Researcher: The target is a hemerythrin family protein from Comamonadaceae: MNIEWKDSYLVGDGRIDSQHRHLFKLADLVVNAPDQNEFRLAAMQLYGYMRTHFADEEILMRTSNYPAYHEHQQLHNELLTRFNAISHSFAQGVWNKDEILAFMTTWLLEHIGQEDAKIAAYIRQQSP

The starting nanobody, numbered sequentially, is: QVQLQESGGGLVQAGGSLRLSCAKSGRGFIIDAAGWFRQAPGKEREFVAAIGLSYGITNYADSVKGRFTILRDKGMNTAYLQMNSLEPEDTAVYYCAAFLYDEEDDEYRLFWGQGTQVTVSS

A model of the two together, with the target as the first chain:
């Protein structure tokens, strides 16, 4: 599976776009890790970055009075919960690379490409 | 330049303890995950422990659970490996590793430390 950044994913906010680029780079490291040791480190790095990114988006949504804030935050909590379960499996020695890859594919196709773009579009309408 | 440097290795008797540290030098990026690996002569490098530095989630190899503890320094982006109840089978070169973001190339790169020898005598 190949995860590539496309300029069509740009939402128009410098901080969020930079974080999205980092998320794609980290996802690519996970997908292309040459062994289980590198995969472990890449997956853990991605998880930490996801937490930071979601927290920053939630601050942005609150400060801009984004109308669907609670709905979007619920999506973040669901994604973190799913990834926490995968991380717990790693902590218990249960490795499932396919589960992580499936999670990344779903997240990139639905959340970053569609849901985060709605936040940026709303903010642009509020600040001509 | 960014470098990882291990310290704290040495010779210790079975049943003893050692504390390894992995310090990062350099600036301009955030490291959130670091790991410890070891390689005994004639064997492949094997996973020992890893930690998410910002959130404290840990993962251990079965062979070290209950004996080794990976810790973090909240203010320094530094990882430690506390090794207790050491056994001769723990003898190896211990390496730390982390992904570091290279701002010039806009890429993450995997860095390994140079290694520190741990020798556990009978």
């Amino acid at each position: 599976m190949n995860i590539e950044w496309k300029d069509s994913y740009l939402v128009g906010d410098g901080r969020i776009d930079s974080q999205h680029r980092h998320l794609f780079k980290l996802a690519d490291l996970v997908v292309n890790a040459p062994d289980q040791n590198e995969f472990r480190l890449a997956a853990m790095q991605l998880y930490g970055y996801m937490r930071t990114h979601f927290a920053d988006e939630e601050i942005l949504m609150r400060t801009s009075n984004y109308p669907a804030y609670h709905e979007h935050q619920q999506l973040h909590n669901e994604l973190l919960t799913r990834f926490n379960a995968i991380s717990h499996s790693f902590a218990q020695g249960v490795w499932n690379k396919d589960e992580i890859l499936a999670f990344m594919t779903t997240w990139l196709l639905e959340h970053i490409g569609q849901e985060d773009a709605k936040i940026a579009a709303y903010i642009r309408q509020q600040s001509p | 330049q960014v470098q990882l440097q291990e310290s704290g290795g040495g010779l210790v008797q079975a049943g003893g303890s050692l504390r390894l540290s992995c310090a990062k030098s350099g600036r301009g990026f955030i490291i959130d995950a670091a790991g410890w690996f070891r390689q005994a002569p004639g064997k492949e490098r094997e996973f020992v422990a890893a930690i998410g530095l910002s959130y404290g989630i840990t993962n251990y190899a079965d062979s070290v659970k209950g004996r080794f503890t990976i810790l973090r320094d909240k203010g320094m982006n530094t990882a430690y490996l506390q090794m207790n109840s050491l056994e001769p089978e723990d003898t190896a070169v211990y390496y730390c590793a982390a992904f570091l973001y290279d701002e010039e190339d806009d890429e993450y790169r995997l860095f390994w430390g140079q290694g520190t020898q741990v020798t556990v005598s009978s």

Modeller: All structures and outcomes here are computed predictions, not measurements.

Researcher: The binder's Tyr108, in CDR3, hydrogen-bonds to the target's His22 and lies against Lys25, Leu26 and Leu29. What does Tyr108Met do to affinity?

Modeller: It sharply reduces predicted affinity. Methionine reaches only the leucines, so the ring and hydroxyl probably hold His22 and Lys25.

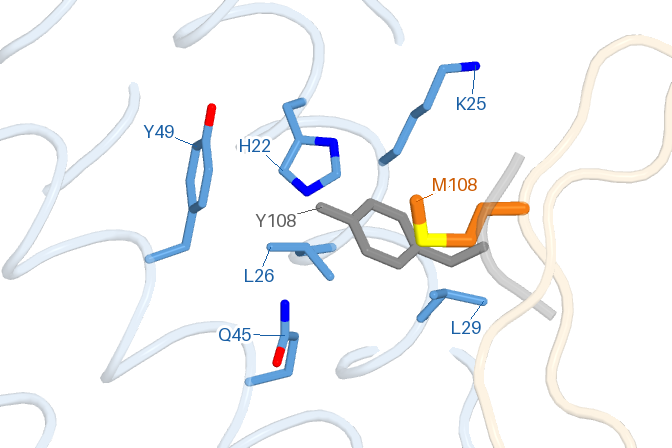
Tyr108Met near target His22, Lys25, Leu26 and Leu29, with old side chains gray, new ones orange and target residues blue. Here and below, any dashes link polar atoms that lie close in one sampled model; some don't hold up in repeat predictions, and the text doesn't count them.

Researcher: Is Asp32Gln with Gly52Val and Asp106Glu an improvement? In CDR1, Asp32 makes a backbone hydrogen bond with target Gln45; CDR2's Gly52 grazes Met44; Asp106 salt-bridges Lys25.

Modeller: Yes, a predicted improvement, and now the best design so far. Gln32 hydrogen-bonds and packs with Gln45, Val52 covers Met44 and Gln45, and Glu106 keeps only a backbone bond to Lys25. Added packing may outweigh the lost salt bridge, though no edit is isolated.

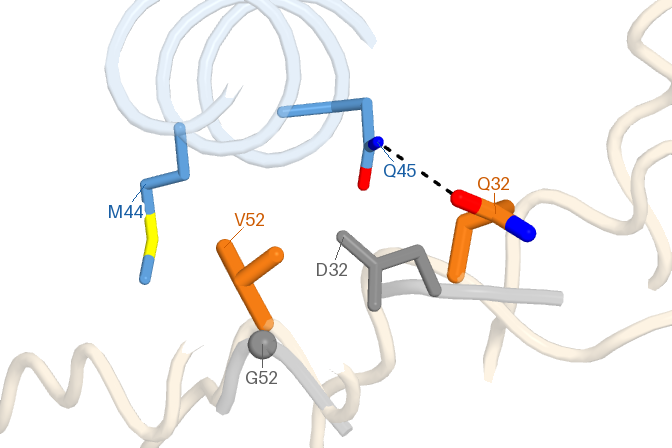
Asp32Gln and Gly52Val near target Met44 and Gln45, with the old binder overlaid on the new pose.

Researcher: CDR3's Leu110 rests on target Glu38. True or false: Leu110Gln changes binding very little.

Modeller: False; predicted binding deteriorates. Glutamine touches Glu38 and Leu41 without hydrogen-bonding, perhaps burying an unpaired amide.

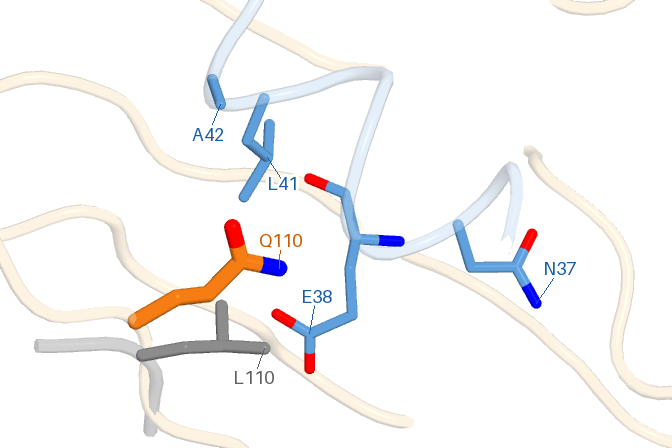
Leu110Gln near target Glu38 and Leu41.

Researcher: Would Ala33His, Phe99Ile and Leu110His help or hurt? Ala33 touches target Leu41 and has a backbone bond with Gln45; CDR3's Phe99 covers Leu29, Glu38, Leu41 and Ala42; Leu110 meets Glu38.

Modeller: They are predicted to hurt badly. His33 loses the backbone bond, Ile99 trades Glu38 for Gln45, and His110 hydrogen-bonds to Glu38. The histidines may suit this largely hydrophobic patch poorly, but blame can't be assigned.

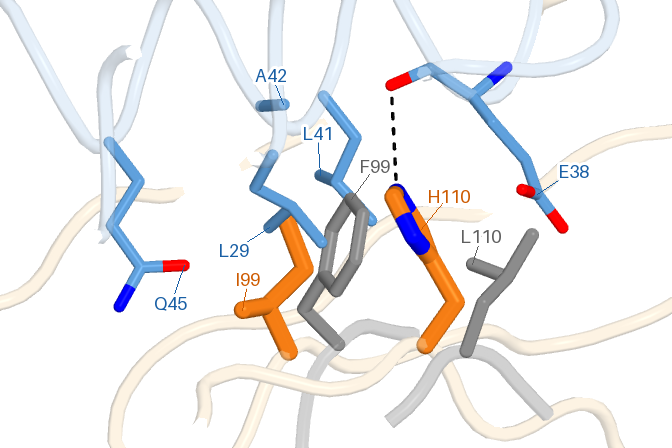
Phe99Ile and Leu110His near target Leu29, Glu38 and Leu41.

Researcher: What do Tyr55Gln, Tyr101Gly and Glu106Gln do? CDR2's Tyr55 lies on target Gly48, Tyr49 and Thr52, Tyr101 on His22, and Glu106 has its backbone bond with Lys25.

Modeller: Modelled affinity falls steeply. Gln55 hydrogen-bonds to Thr52 but leaves Tyr49, Gly101 has no stable contact, and Gln106 only brushes Lys25. Two regions apparently loosen together.

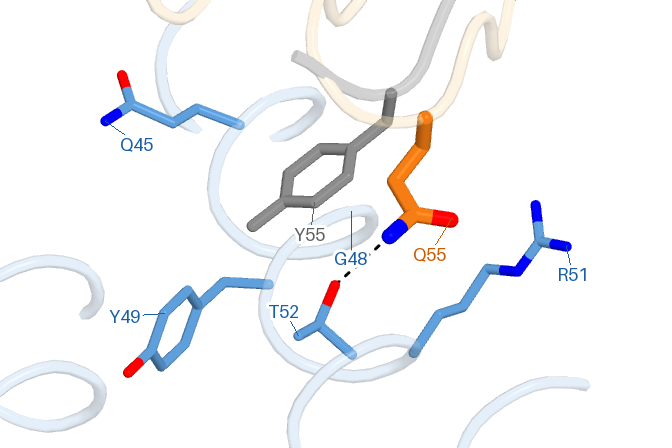
Tyr55Gln near target Gly48, Tyr49 and Thr52.

Researcher: Is Tyr55Phe, at that same spot, an improvement on the best design so far?

Modeller: No, it's predicted to be on par, so tyrosine stays. Phenylalanine shifts onto target Arg51 and Thr52, suggesting the hydroxyl is dispensable.

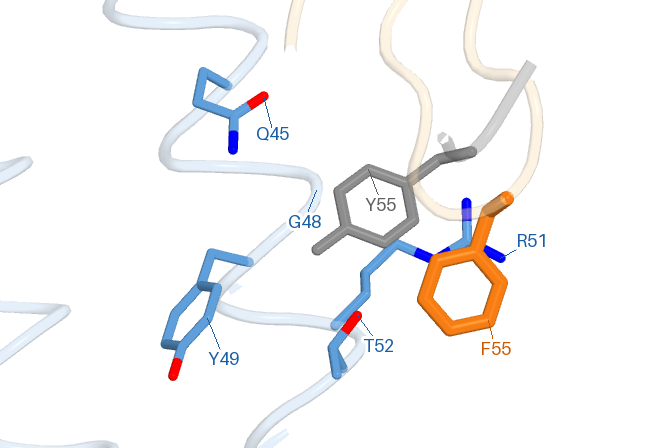
Tyr55Phe near target Arg51 and Thr52.

Researcher: True or false: replacing that ring through Tyr55Asp changes little.

Modeller: False; computed binding weakens. Aspartate salt-bridges target Arg51 but abandons Gly48, Tyr49 and Thr52. An exposed charge pair probably can't repay the lost nonpolar cover.

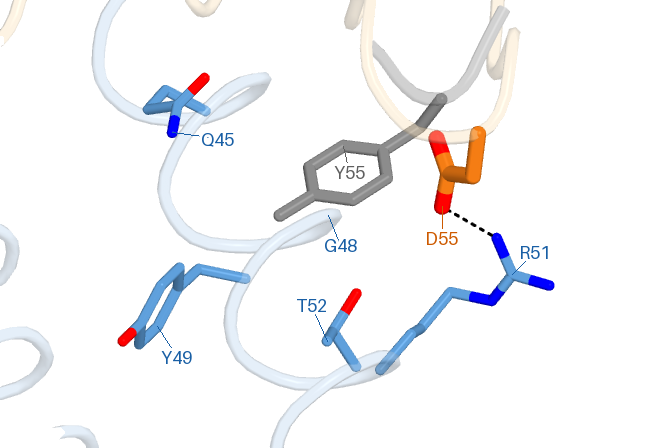
Tyr55Asp near target Gly48 and Arg51.

Researcher: Would Gln32Glu, Val52His and Tyr55Phe help or hurt? Gln32 bonds to target Gln45, Val52 covers Met44 and Gln45, and Tyr55 covers Gly48, Tyr49 and Thr52.

Modeller: Hurt, by prediction. Glu32 keeps its bond, His52 swaps Gln45 for Gly48, and Phe55 meets Gly48 and Arg51. Since Tyr55Phe alone is neutral, suspicion falls on the other two.

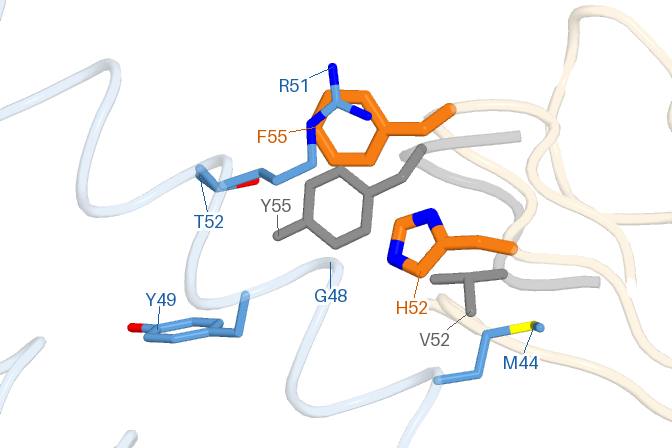
Tyr55Phe and Val52His near target Met44, Gly48 and Arg51, with the old binder overlaid on the new pose.

Researcher: What about Gln32Asn, Ile57Pro and Glu106Pro? The old residues engage target Gln45, Tyr47 and Lys25, respectively.

Modeller: Predicted affinity drops greatly. The shorter Asn32 loses its bond to Gln45. Both prolines retain their contacts, though they may strain the loops.

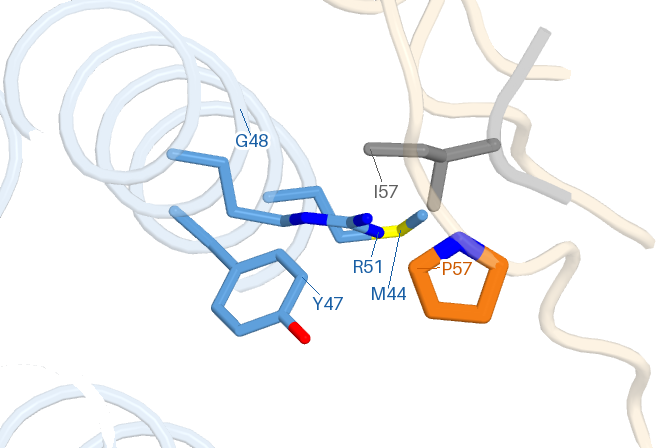
Ile57Pro near target Tyr47.

Researcher: CDR2's Ala50 sits against target Met44. Is Ala50Gly an improvement?

Modeller: No, it's modelled as about equal, and alanine stays. Glycine scarcely reaches Met44, but the binder's Val52 and Asn59 also cover it, perhaps making the methyl redundant.

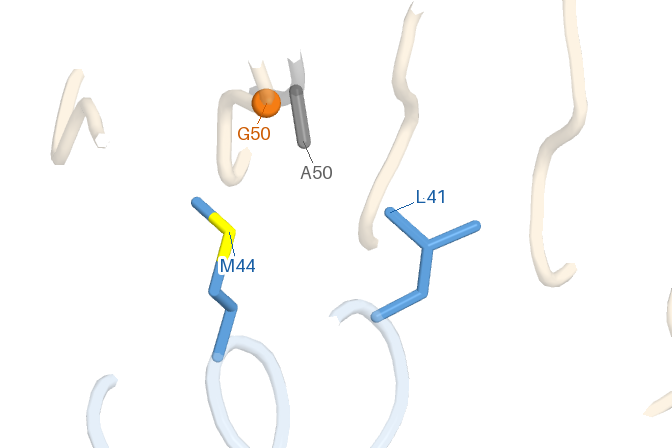
Ala50Gly near target Leu41 and Met44.

Researcher: True or false: Tyr55Asp, Ala97Asp and Phe99Val change little. Tyr55 lies over target Gly48, Ala97 skims Leu41, and Phe99 covers Leu29, Glu38, Leu41 and Ala42.

Modeller: False; predicted binding is far worse, with no reliable placement of the binder. Asp55 is already unfavorable, and Asp97 may bury a charge near Leu41, but that is conjecture.

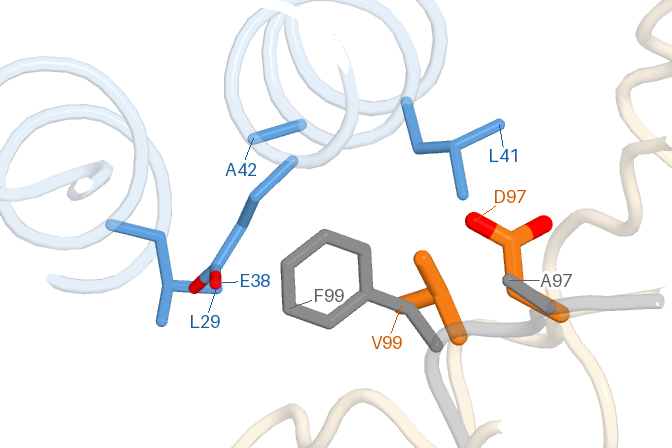
Phe99Val and Ala97Asp near target Leu29 and Leu41, with the mutant overlaid on the earlier pose.

Researcher: Would Tyr55Ile with Tyr101Met help or hurt? The tyrosines lie on the target's Gly48, Tyr49 and Thr52, and on His22, respectively.

Modeller: They are expected to help, making this the best design so far. Ile55 keeps only Gly48 and Met101 just brushes His22, while the binder's Glu106 now meets His22 and Asp105 gains a backbone bond with Lys25. CDR3 may settle better, but neither edit can take sole credit.

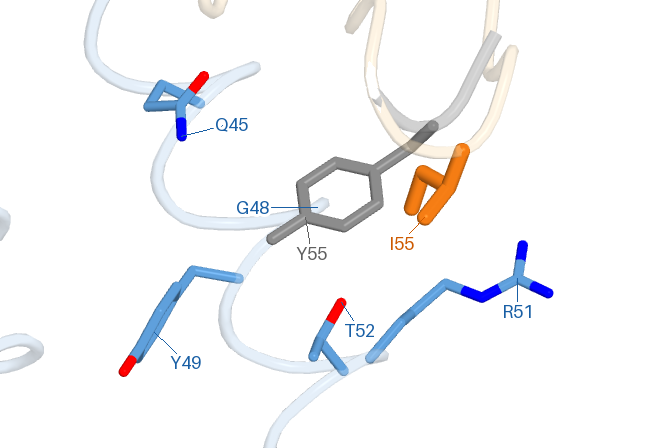
Tyr55Ile near target Gly48, Tyr49 and Thr52.

Researcher: Phe99 still covers target Leu29, Glu38, Leu41 and Ala42. What does Phe99Pro do?

Modeller: It reduces predicted affinity. Proline touches Leu29, Leu41 and Gln45, but those new Asp105 and Glu106 contacts vanish, and the binder's Glu107 approaches the like-charged target Asp28. Its rigid backbone may distort CDR3.

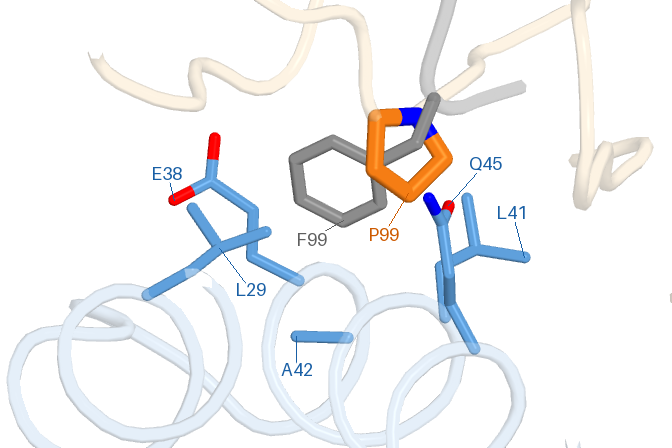
Phe99Pro near target Leu29, Leu41 and Gln45.

Researcher: Is Gly35Met with Thr58Trp an improvement? The old residues only graze target Leu41 and Met44, respectively.

Modeller: No, a large predicted step backward, without a trustworthy bound structure. The added bulk may crowd the interface or disturb the nanobody's fold.

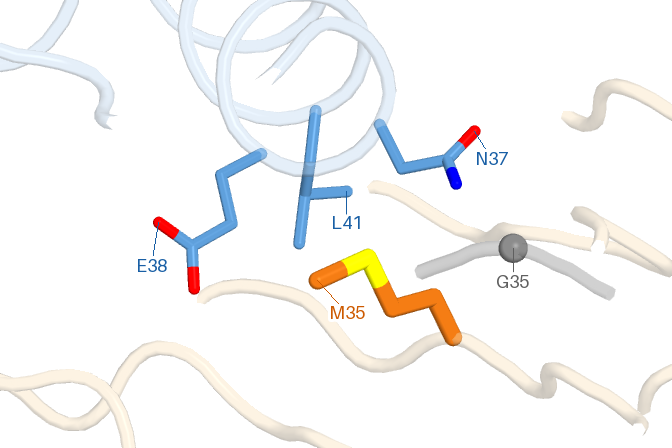
Gly35Met near target Asn37, Glu38 and Leu41.

Researcher: True or false: Ile51Phe, Asn59His and Asp105Ile change little. Ile51 skims target Met44, Asn59 leans on it, and Asp105 has a backbone bond with Lys25.

Modeller: False; modelled binding deteriorates greatly. Phe51 remains peripheral and His59 adds a hydrogen bond to Arg40, but Ile105 loses its bond. The binder's Ala33 also leaves Gln45, so the fit may be shifting.

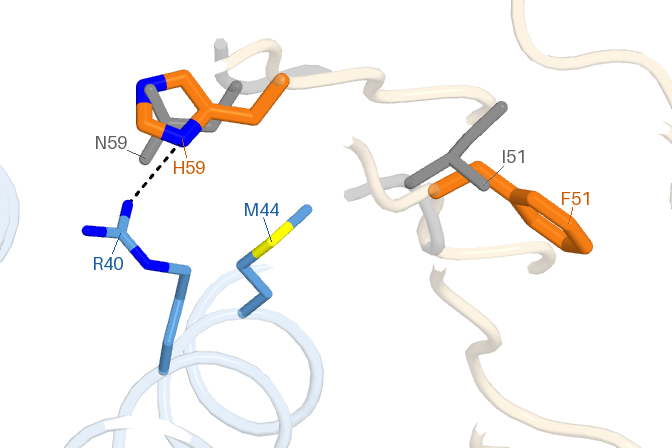
Asn59His and Ile51Phe near target Arg40 and Met44.

Researcher: Would Phe99Val alone help or hurt, replacing the ring over target Leu29, Glu38, Leu41 and Ala42?

Modeller: It is predicted to help, and becomes the best design so far. Valine touches Leu29, Leu41 and Gln45, as proline does, but preserves the Asp105 and Glu106 contacts. Framework Arg45 and Trp112 gain hydrogen bonds with target Asn37 and Glu38, while Gln32 and Ala33 lose theirs with Gln45. A smaller side chain on an unconstrained backbone may let the framework draw closer.

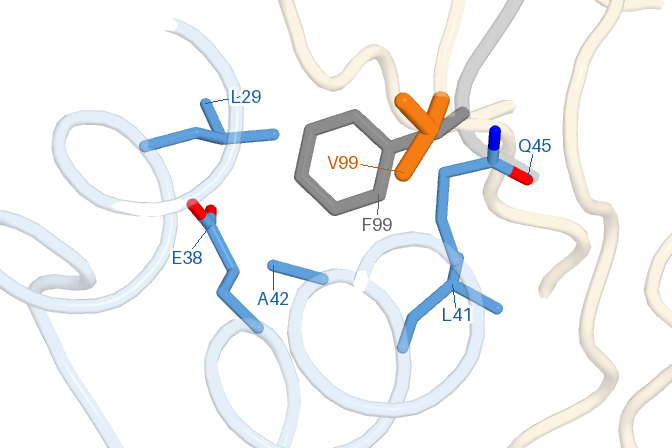
Phe99Val near target Leu29, Leu41 and Gln45.

Researcher: What do Glu107Tyr and Leu110Arg do? Glu107 rests on target Lys25, and Leu110 on Glu38 and Leu41.

Modeller: They lower predicted affinity. Tyr107 stays on Lys25, while Arg110 salt-bridges Glu38 and bonds to the backbone of Leu29 and Asn32, but leaves Leu41. Lost hydrophobic contact, or lost negative charge beside Lys25, may outweigh those gains.

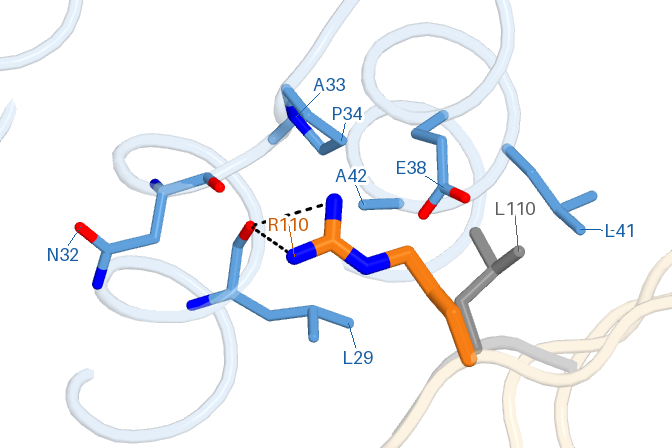
Leu110Arg near target Leu29, Asn32, Glu38 and Leu41.

Researcher: Which mutant is best overall?

Modeller: The one carrying Asp32Gln, Gly52Val, Tyr55Ile, Phe99Val, Tyr101Met and Asp106Glu. It is predicted to bind far better than the start, with a confidently modelled interface: QVQLQESGGGLVQAGGSLRLSCAKSGRGFIIQAAGWFRQAPGKEREFVAAIVLSIGITNYADSVKGRFTILRDKGMNTAYLQMNSLEPEDTAVYYCAAVLMDEEDEEYRLFWGQGTQVTVSS

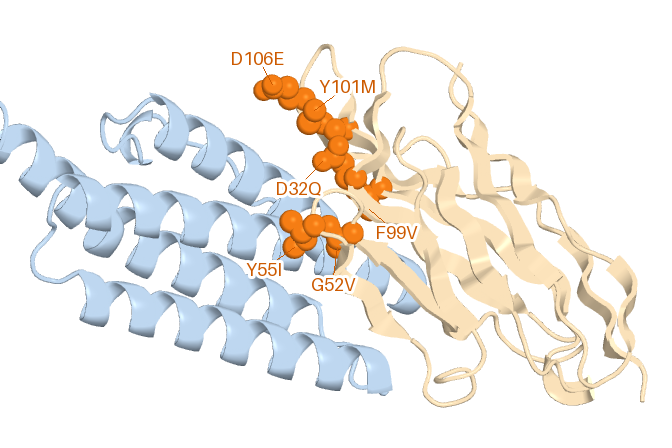
The final complex, with the target pale blue, the binder pale orange and changed side chains as orange spheres.

Researcher: What does this target want from a binder?

Modeller: The predictions favor nonpolar cover along its helices, with a few hydrogen bonds. In CDR3, they favor Tyr108 against target His22, Lys25 and Leu26, compact Val99 over Leu29 and Leu41, and Leu110 beside Glu38 and Leu41, with acidic residues at 105 to 107 near His22 and Lys25. In CDR2, Val52, Ile55 and Ile57 cover target Met44, Gly48 and Tyr47. The binder's Gln32 meets Gln45, and its framework holds Asn37, Glu38 and Arg40.

They disfavor methionine at binder position 108, proline at 99, aspartate at 55, glutamine at 110 and, less certainly, bulk at 35 or 58. Mutants that trade hydrophobic packing for a salt bridge are predicted to bind more weakly.